Designing a minibinder against acyl carrier protein

The target is an acyl carrier protein from unclassified Alphaproteobacteria.

Target sequence: MKSNPSESEILDWCMGYLARTFKTPVDRIRPHAKFARLGMDSAASVFFLMELEEWLGVELPTEIVFAYPTPAELARHVAERHMSESSAKGPVG

Starting binder sequence: SIKITPEELKEFVKEINEFFDELEKMGIYDEEELVNLLKESTKLFDKAMDLLDLIEEPTEELRKLKYEAKIEFMERFRNILKKIRKYEREQANQ

A model of the two together, with the target as the first chain:
């Protein structure tokens, strides 16, 4: 479980997951290319989202992989969502 | 070219929900067995969605229904897997 990862840490995780899952060198995966170009079907998208949730320790809406359909867009959104939740819960309050 | 009505797509979604209702009633606790079943059903579902992409000039209504069908399928897929993984995690922590 990763508590409060940065956008770049989330992106690195996503890229590493995709590289392992599709047996593709990470430098061949374009952060701004859509997941579908890797052959990511609906089942693979579900598994990806569930592993990402497990790593983050939070639940994510299913539609997030369609709303943010590239590793870069997804990582940015997740980082913003995670930071927002940390601030609302945060030690300052 | 292939034509499908919004009503036909809604009927397809109803059949998919019945499939998931039956899976939940079966009480499958073997994740490998469940995952194999879900992967096969996903191939059929995704193929059906790909065929809808061959429709020339789809209406906005049909585009919206297709998107909602895909979200609903993935929600049901995800929910049943979450149940089995939570069960397995709790077993491992005993």
């Amino acid at each position: 479980m990763k508590s409060n990862p940065s956008e770049s840490e989330i992106l690195d995780w996503c890229m590493g997951y995709l590289a392992r899952t599709f047996k593709t060198p990470v430098d061949r995966i374009r952060p701004h290319a859509k997941f579908a170009r890797l052959g990511m079907d609906s089942a693979a998208s579900v598994f990806f989202l569930m592993e990402l949730e497990e790593w983050l320790g939070v639940e994510l809406p299913t539609e997030i992989v369609f709303a943010y359909p590239t590793p870069a867009e997804l990582a940015r959104h997740v980082a913003e969502r995670h930071m927002s939740e940390s601030s609302a819960k945060g030690p300052v309050g | 070219s292939i034509k499908i009505t919004p009503e036909e797509l809604k009927e397809f979604v109803k059949e998919i929900n019945e499939f998931f209702d039956e899976l939940e009633k079966m009480g499958i606790y073997d994740e490998e067995e469940l995952v194999n079943l879900l992967k096969e059903s996903t191939k059929l579902f995704d193929k059906a969605m790909d065929l809808l992409d061959l429709i020339e000039e789809p209406t906005e209504e049909l585009r919206k229904l297709k998107y909602e069908a895909k979200i609903e399928f993935m929600e049901r897929f995800r929910n049943i897997l979450k149940k089995i993984r939570k069960y397995e995690r709790e077993q491992a922590n005993q």

All structures and binding outcomes described here are computed predictions, and none has been measured.

The first variant combines M74I, E75D and L81K, and the predicted consequence for complex formation is a loss relative to the start. All three swaps sit in binder helix 3. I74 keeps most of the methionine's contacts but loses target S45. D75 still hydrogen-bonds to target T62 and escapes the like charge of E63, while K81 puts a charged side chain against the target's nonpolar F47 and M50. Poorer hydrophobic packing is a plausible cause, though the swaps are not separated. The start remains the working design.

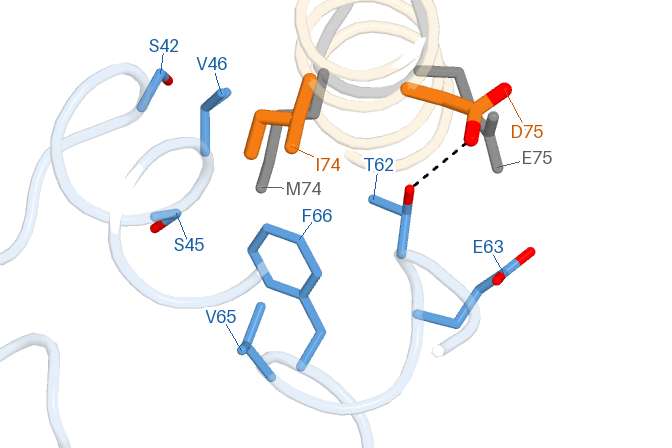
M74I and E75D near target S45, V46, T62 and F66, with old side chains in gray, new ones in orange and target residues in blue. Only one of the repeated predictions is pictured each time, with dashes for its possible hydrogen bonds; the text goes by what most predictions agree on, which may be fewer bonds.

Introducing R85K into the binder leaves its predicted affinity about the same. In helix 3, lysine rests against target M50 as arginine does, but its salt bridge goes to target E54 instead of E51. This acidic patch seems to accept either positive side chain. The swap is not kept.

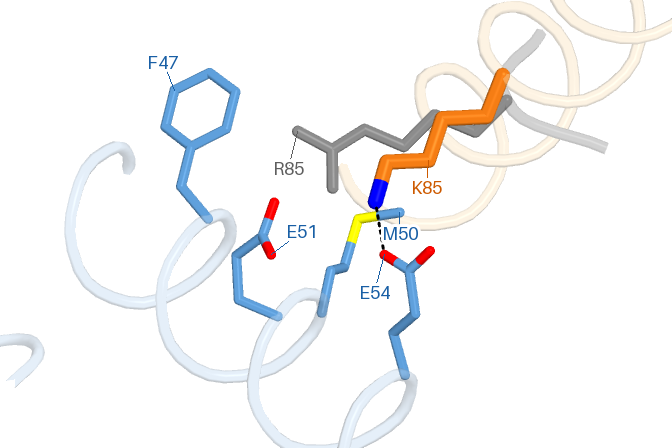
R85K beside target M50, E51 and E54.

Benchmarked against the working design, the L9F variant ranks higher for predicted binding. Position 9 lies in binder helix 1, where neither residue makes lasting contact with the target. Elsewhere, binder R85 gains a salt bridge to target E54, and binder K82 loses its bridge to target E53. These contacts do not explain the gain. L9F joins the working design.

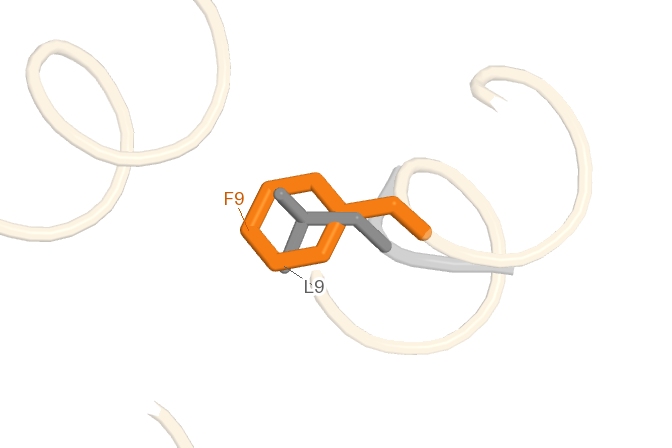
L9F, with no target residue close enough to be drawn.

For M74Q, F77Y and R85Y together, the computed effect on binding is a large loss. Along helix 3, Q74 keeps target V46 and F66 but loses S42 and T62. Y77 loses target F47, and Y85 stays on target M50 without the salt bridges to E51 and E54. Adding polarity over a hydrophobic surface and removing charge beside an acidic one could both contribute. All three swaps are dropped.

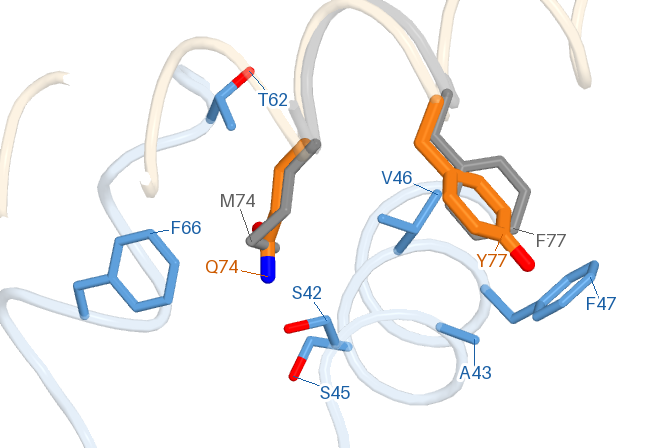
M74Q and F77Y among target S42, V46, F47, T62 and F66.

Putting F77L, L81P and R85P into the binder sharply lowers its expected affinity. Both L77 and P81 lose contact with target F47, and P85 gives up target M50, E51 and E54. Proline also lacks the backbone NH that helical hydrogen bonding needs, so prolines a turn apart may well destabilize helix 3. The working design stands.

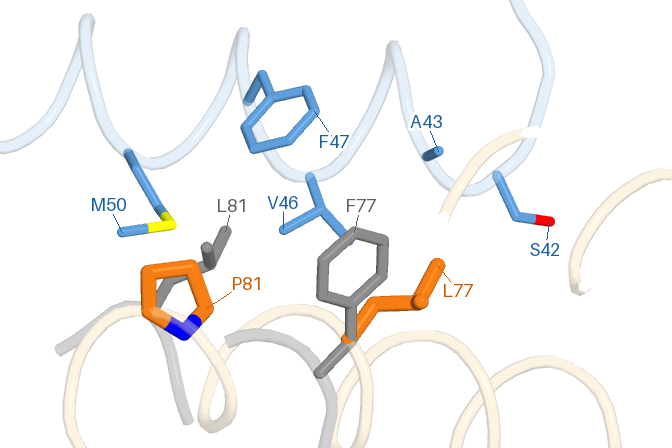
F77L and L81P facing target A43, V46, F47 and M50.

Compared with the working design, the K70M variant ranks about equally for modelled binding. This helix 3 position leans on target F66 with either side chain, which suggests that the contact relies on lysine's hydrocarbon stem more than its charge. Nearby packing shifts, with binder F73 meeting target S42 as binder T42 and M74 leave it. K70 stays.

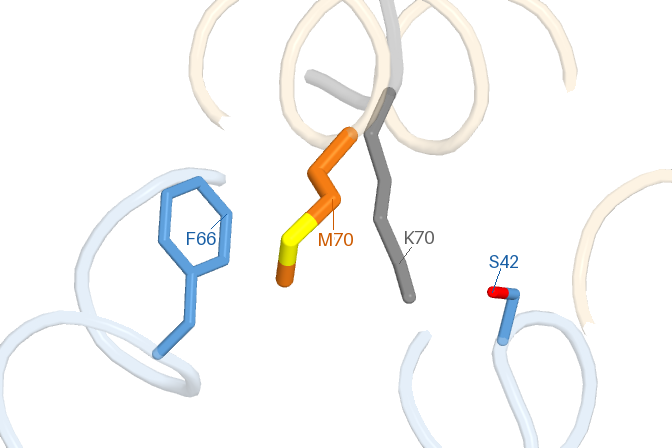
K70M with target S42 and F66.

The next variant carries K39F, K43N and K82H, which make little difference to predicted complex formation. In helix 2, F39 loses the lysine's contact with target F47, while position 43 has no consistent partner before or after. In helix 3, H82 settles against target M50, which the lysine only grazes. Binder F45 also takes over from T42 against target S42 and A43, so gains and losses may cancel. Nothing is carried forward.

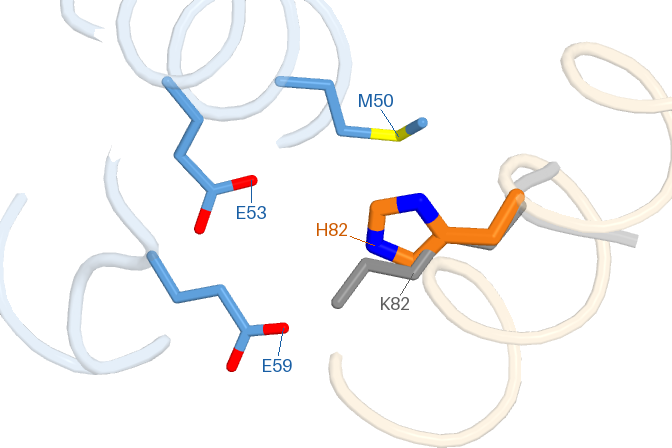
K82H near target M50, E53 and E59.

Introducing D46N, R78N and R85K greatly lowers predicted affinity. The variant cannot be placed reliably on the target, so only the old contacts can be read. Binder D46, in helix 2, hydrogen-bonds to target S42. Binder R78, in helix 3, lies across target V46 and M50, pairs with E53, and hydrogen-bonds to T62 and the L60 backbone. A short, neutral asparagine is unlikely to replace all that. With R85K tolerated earlier, R78N is a suspect, though it is not isolated. The variant is discarded.

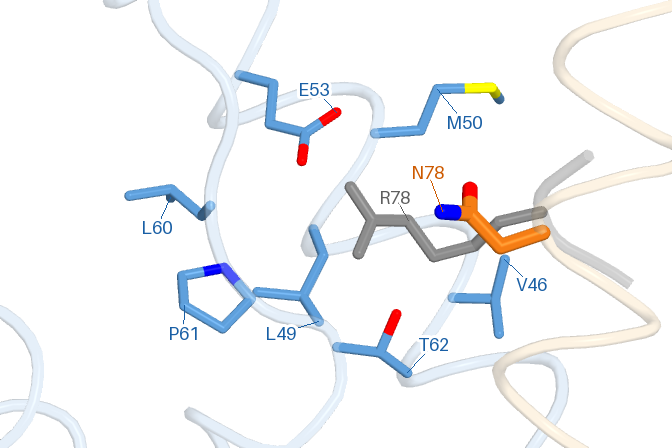
R78N with target V46, M50, E53, L60 and T62.

Set against the working design, the variant with R78N, K82I and R85E ranks far lower for computed binding. Again no dependable bound arrangement emerges. The swaps strip positive charge from helix 3 where it faces target E51, E53 and E54, and E85 puts an acid where arginine formed salt bridges. Lost charge complementarity is a reasonable inference, along with the loss of R78's reach. None is kept.

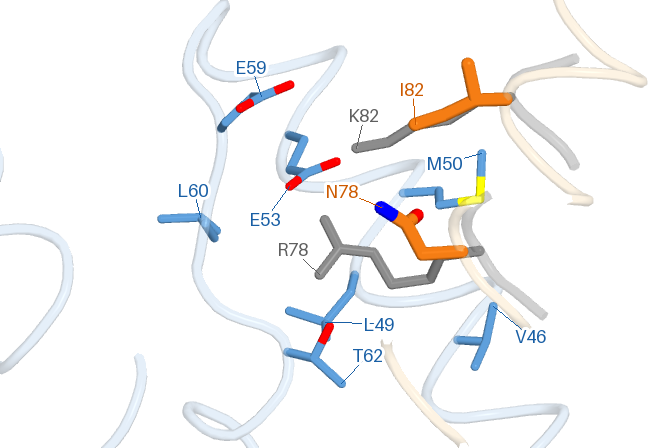
R78N and K82I laid onto the earlier design's pose, near target M50, E53, E59 and L60.

For T42E alone, the predicted result is a loss of binding. This helix 2 position touches target S42 and A43 both before and after, but glutamate brings a negative charge close to target D41. Binder D46 also loses its hydrogen bond to the target S42 backbone. Repulsion is the likely cost, and T42 stays.

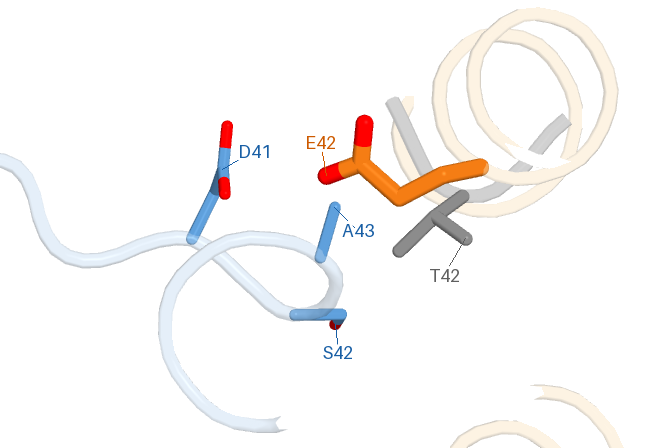
T42E beside target D41, S42 and A43.

Adding F45L, E75Q and R85Y to the binder raises its predicted affinity. In helix 2, L45 meets target S42 and A43, where the phenylalanine had no stable contact, while binder T42 leaves them. Q75 hydrogen-bonds to target T62 and removes a negative charge near E63. Y85, however, loses the arginine's contacts with target M50, E51 and E54. The changes at 45 and 75 may outweigh that loss, but no single swap can be credited. All three join L9F in the working design.

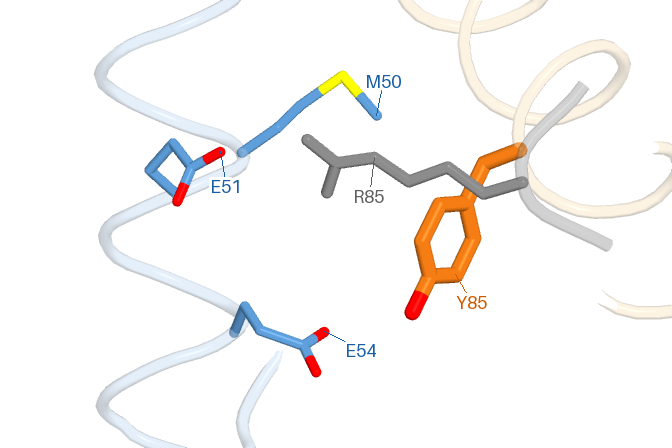
R85Y near target M50, E51 and E54.

Benchmarked against this new working design, the D46N variant ranks about level for predicted binding. The binder's aspartate sits near the like-charged target D41, whereas asparagine hydrogen-bonds to D41 and to the backbone of target S42 and A43. Binder M74 loses target S42. The local chemistry looks more favorable, so the contacts do not fully explain the level outcome. The swap is not adopted here.

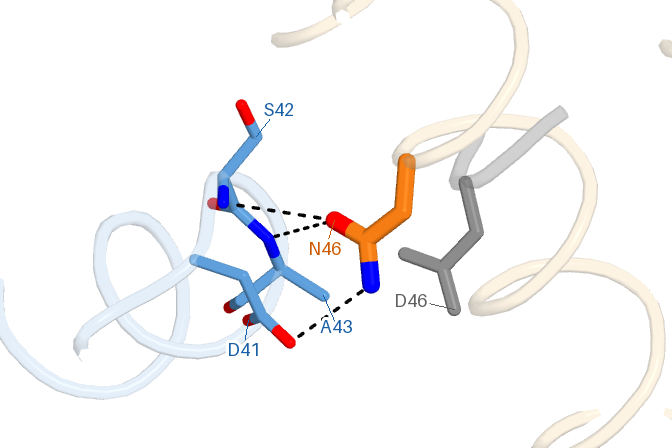
D46N beside target D41, S42 and A43.

With M74I on its own, the modelled consequence for complex formation is a loss. Isoleucine keeps target V46 and F66 and trades S42 for T62, while binder K70 replaces Y67 against target F66. Since both side chains are hydrophobic, shape probably matters: flexible, unbranched methionine may fit this surface better than isoleucine, which branches next to the backbone. M74 stays.

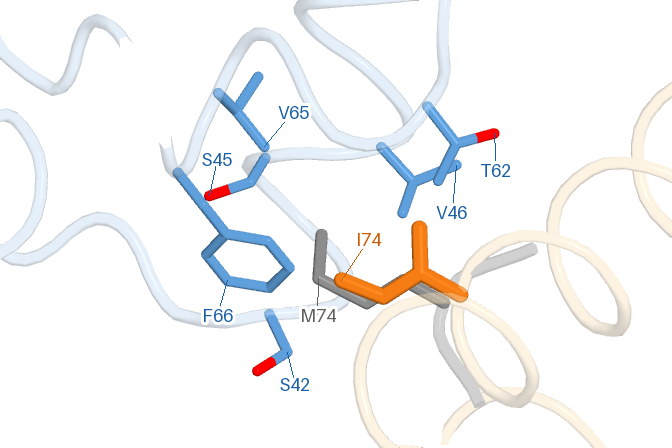
M74I among target S42, V46, T62 and F66.

Introducing Q75Y lowers the binder's expected affinity. Glutamine hydrogen-bonds to target T62, while tyrosine only brushes it. Tyrosine can form hydrogen bonds too, but its rigid ring presumably holds the hydroxyl out of position. Q75 is retained.

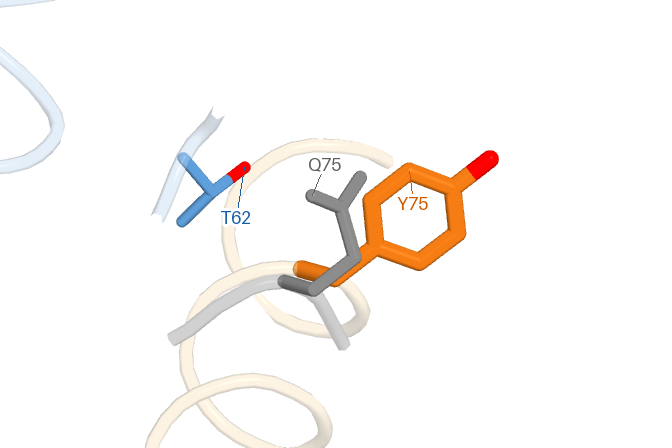
Q75Y next to target T62.

Relative to the working design, the variant with I71Y, Q75A and R78L ranks far lower for predicted binding. Its placement on the target is too uncertain to give new contacts. In the working design, I71 in helix 3 rests on target E63 and F66, and both Q75 and R78 hydrogen-bond to target T62. Alanine and leucine side chains cannot make those bonds, nor can leucine replace arginine's polar links to target E53 and L60. Those losses probably contribute, though tyrosine's bulk may matter too. The swaps are dropped.

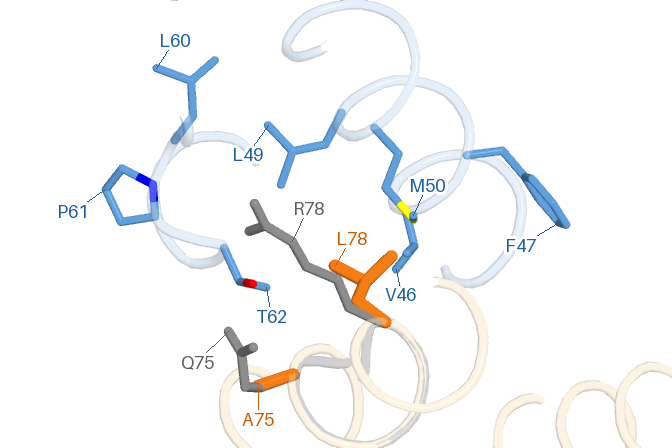
R78L and Q75A laid onto the earlier design's pose, near target V46, M50, L60 and T62.

Combining L51K, I55V and I71V makes no clear difference to computed binding. Binder positions 51, in helix 2, and 55, in a loop, have no persistent target contact with either residue. V71 keeps the isoleucine's contacts with target E63 and F66, so a slightly smaller aliphatic side chain appears sufficient. The working design is unchanged.

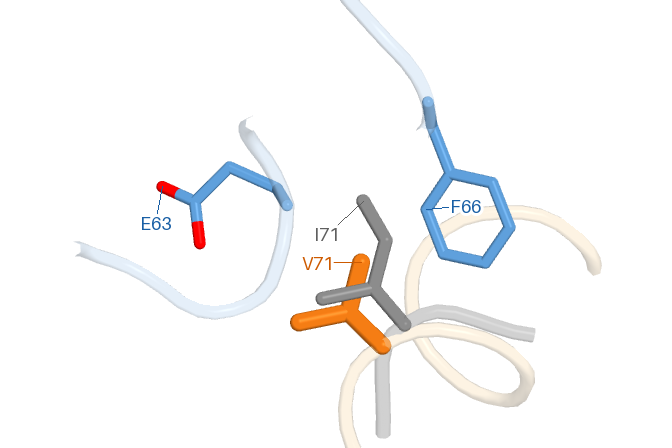
I71V against target E63 and F66.

Bringing D46N, R78K and Y85R into the binder raises its predicted affinity. N46 again replaces a like-charge encounter with hydrogen bonds to target D41 and the S42 and A43 backbone. K78 loses target L49 and T62, but keeps V46, M50, the E53 salt bridge and the L60 backbone bond, and adds a bridge to E59. The restored R85 regains target M50 and E51. Each swap plausibly suits this acidic surface. D46N alone was neutral, which points to the other swaps or to the combination. All three enter the working design.

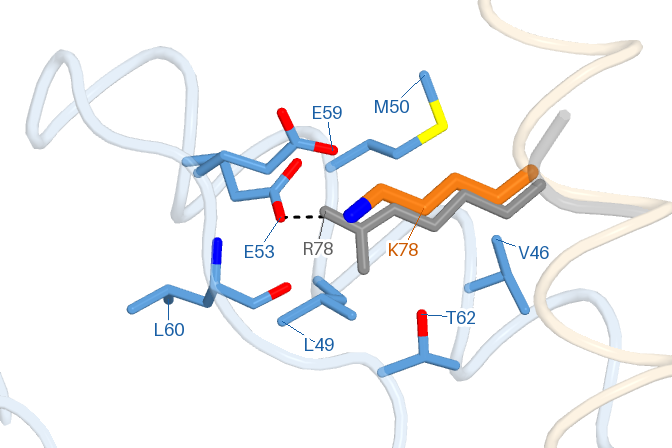
R78K with target V46, M50, E53, E59 and L60.

Compared with that working design, the F77Y variant ranks about the same for modelled binding. Tyrosine keeps target A43 and V46 but loses F47, and binder N46 loses its bond to the target S42 backbone. The ring's remaining contacts seem to be enough, which hints that F77Y was not the main cost when combined with M74Q and R85Y. F77 stays.

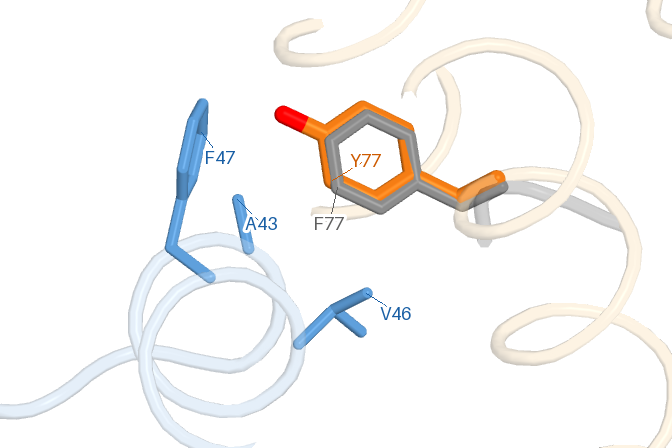
F77Y facing target A43, V46 and F47.

The best design overall carries L9F, F45L, D46N, E75Q and R78K, with position 85 back at its original arginine. It ranks far above the start for predicted binding, and its interface is modelled with confidence.

Final binder sequence: SIKITPEEFKEFVKEINEFFDELEKMGIYDEEELVNLLKESTKLLNKAMDLLDLIEEPTEELRKLKYEAKIEFMQRFKNILKKIRKYEREQANQ

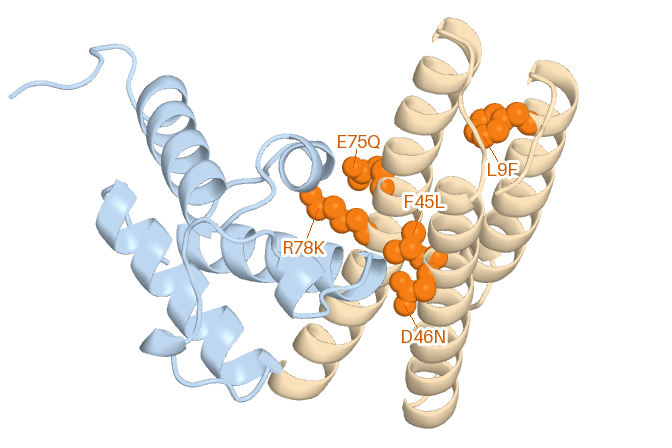
The whole final complex, with the target in pale blue, the binder in pale orange and side chains that differ from the start as orange spheres.

The predictions favor a binder that covers the target's hydrophobic V46, F47, M50 and F66 with one face of helix 3. That means flexible methionine at binder position 74, an aromatic ring at 77, leucine at 81, and isoleucine or valine at 71. From helix 2, binder L45 and M49 add packing around target S42.

Around that core, they favor long, positive side chains facing the target's acids. Binder position 78 appears central, with lysine or arginine crossing the hydrophobic patch to reach target E53 and the L60 backbone. In the final model, binder K82, R85 and R89 pair with target E59, E51 and E54 respectively, although the charge at 85 was dispensable in one improved variant. Neutral amides fit at binder positions 46 and 75, hydrogen-bonding to target D41 and T62, but their predicted gains come only in combination with other swaps. Binder F9 is also favored, for reasons the contacts do not reveal.

The predictions argue against glutamate at binder position 42, isoleucine at 74 and tyrosine at 75, each unfavorable alone. On the less direct evidence of combined swaps, they also disfavor proline in helix 3, polar replacements at 74 and 81, an acid at 85 and, most consistently, a shorter, uncharged residue at 78.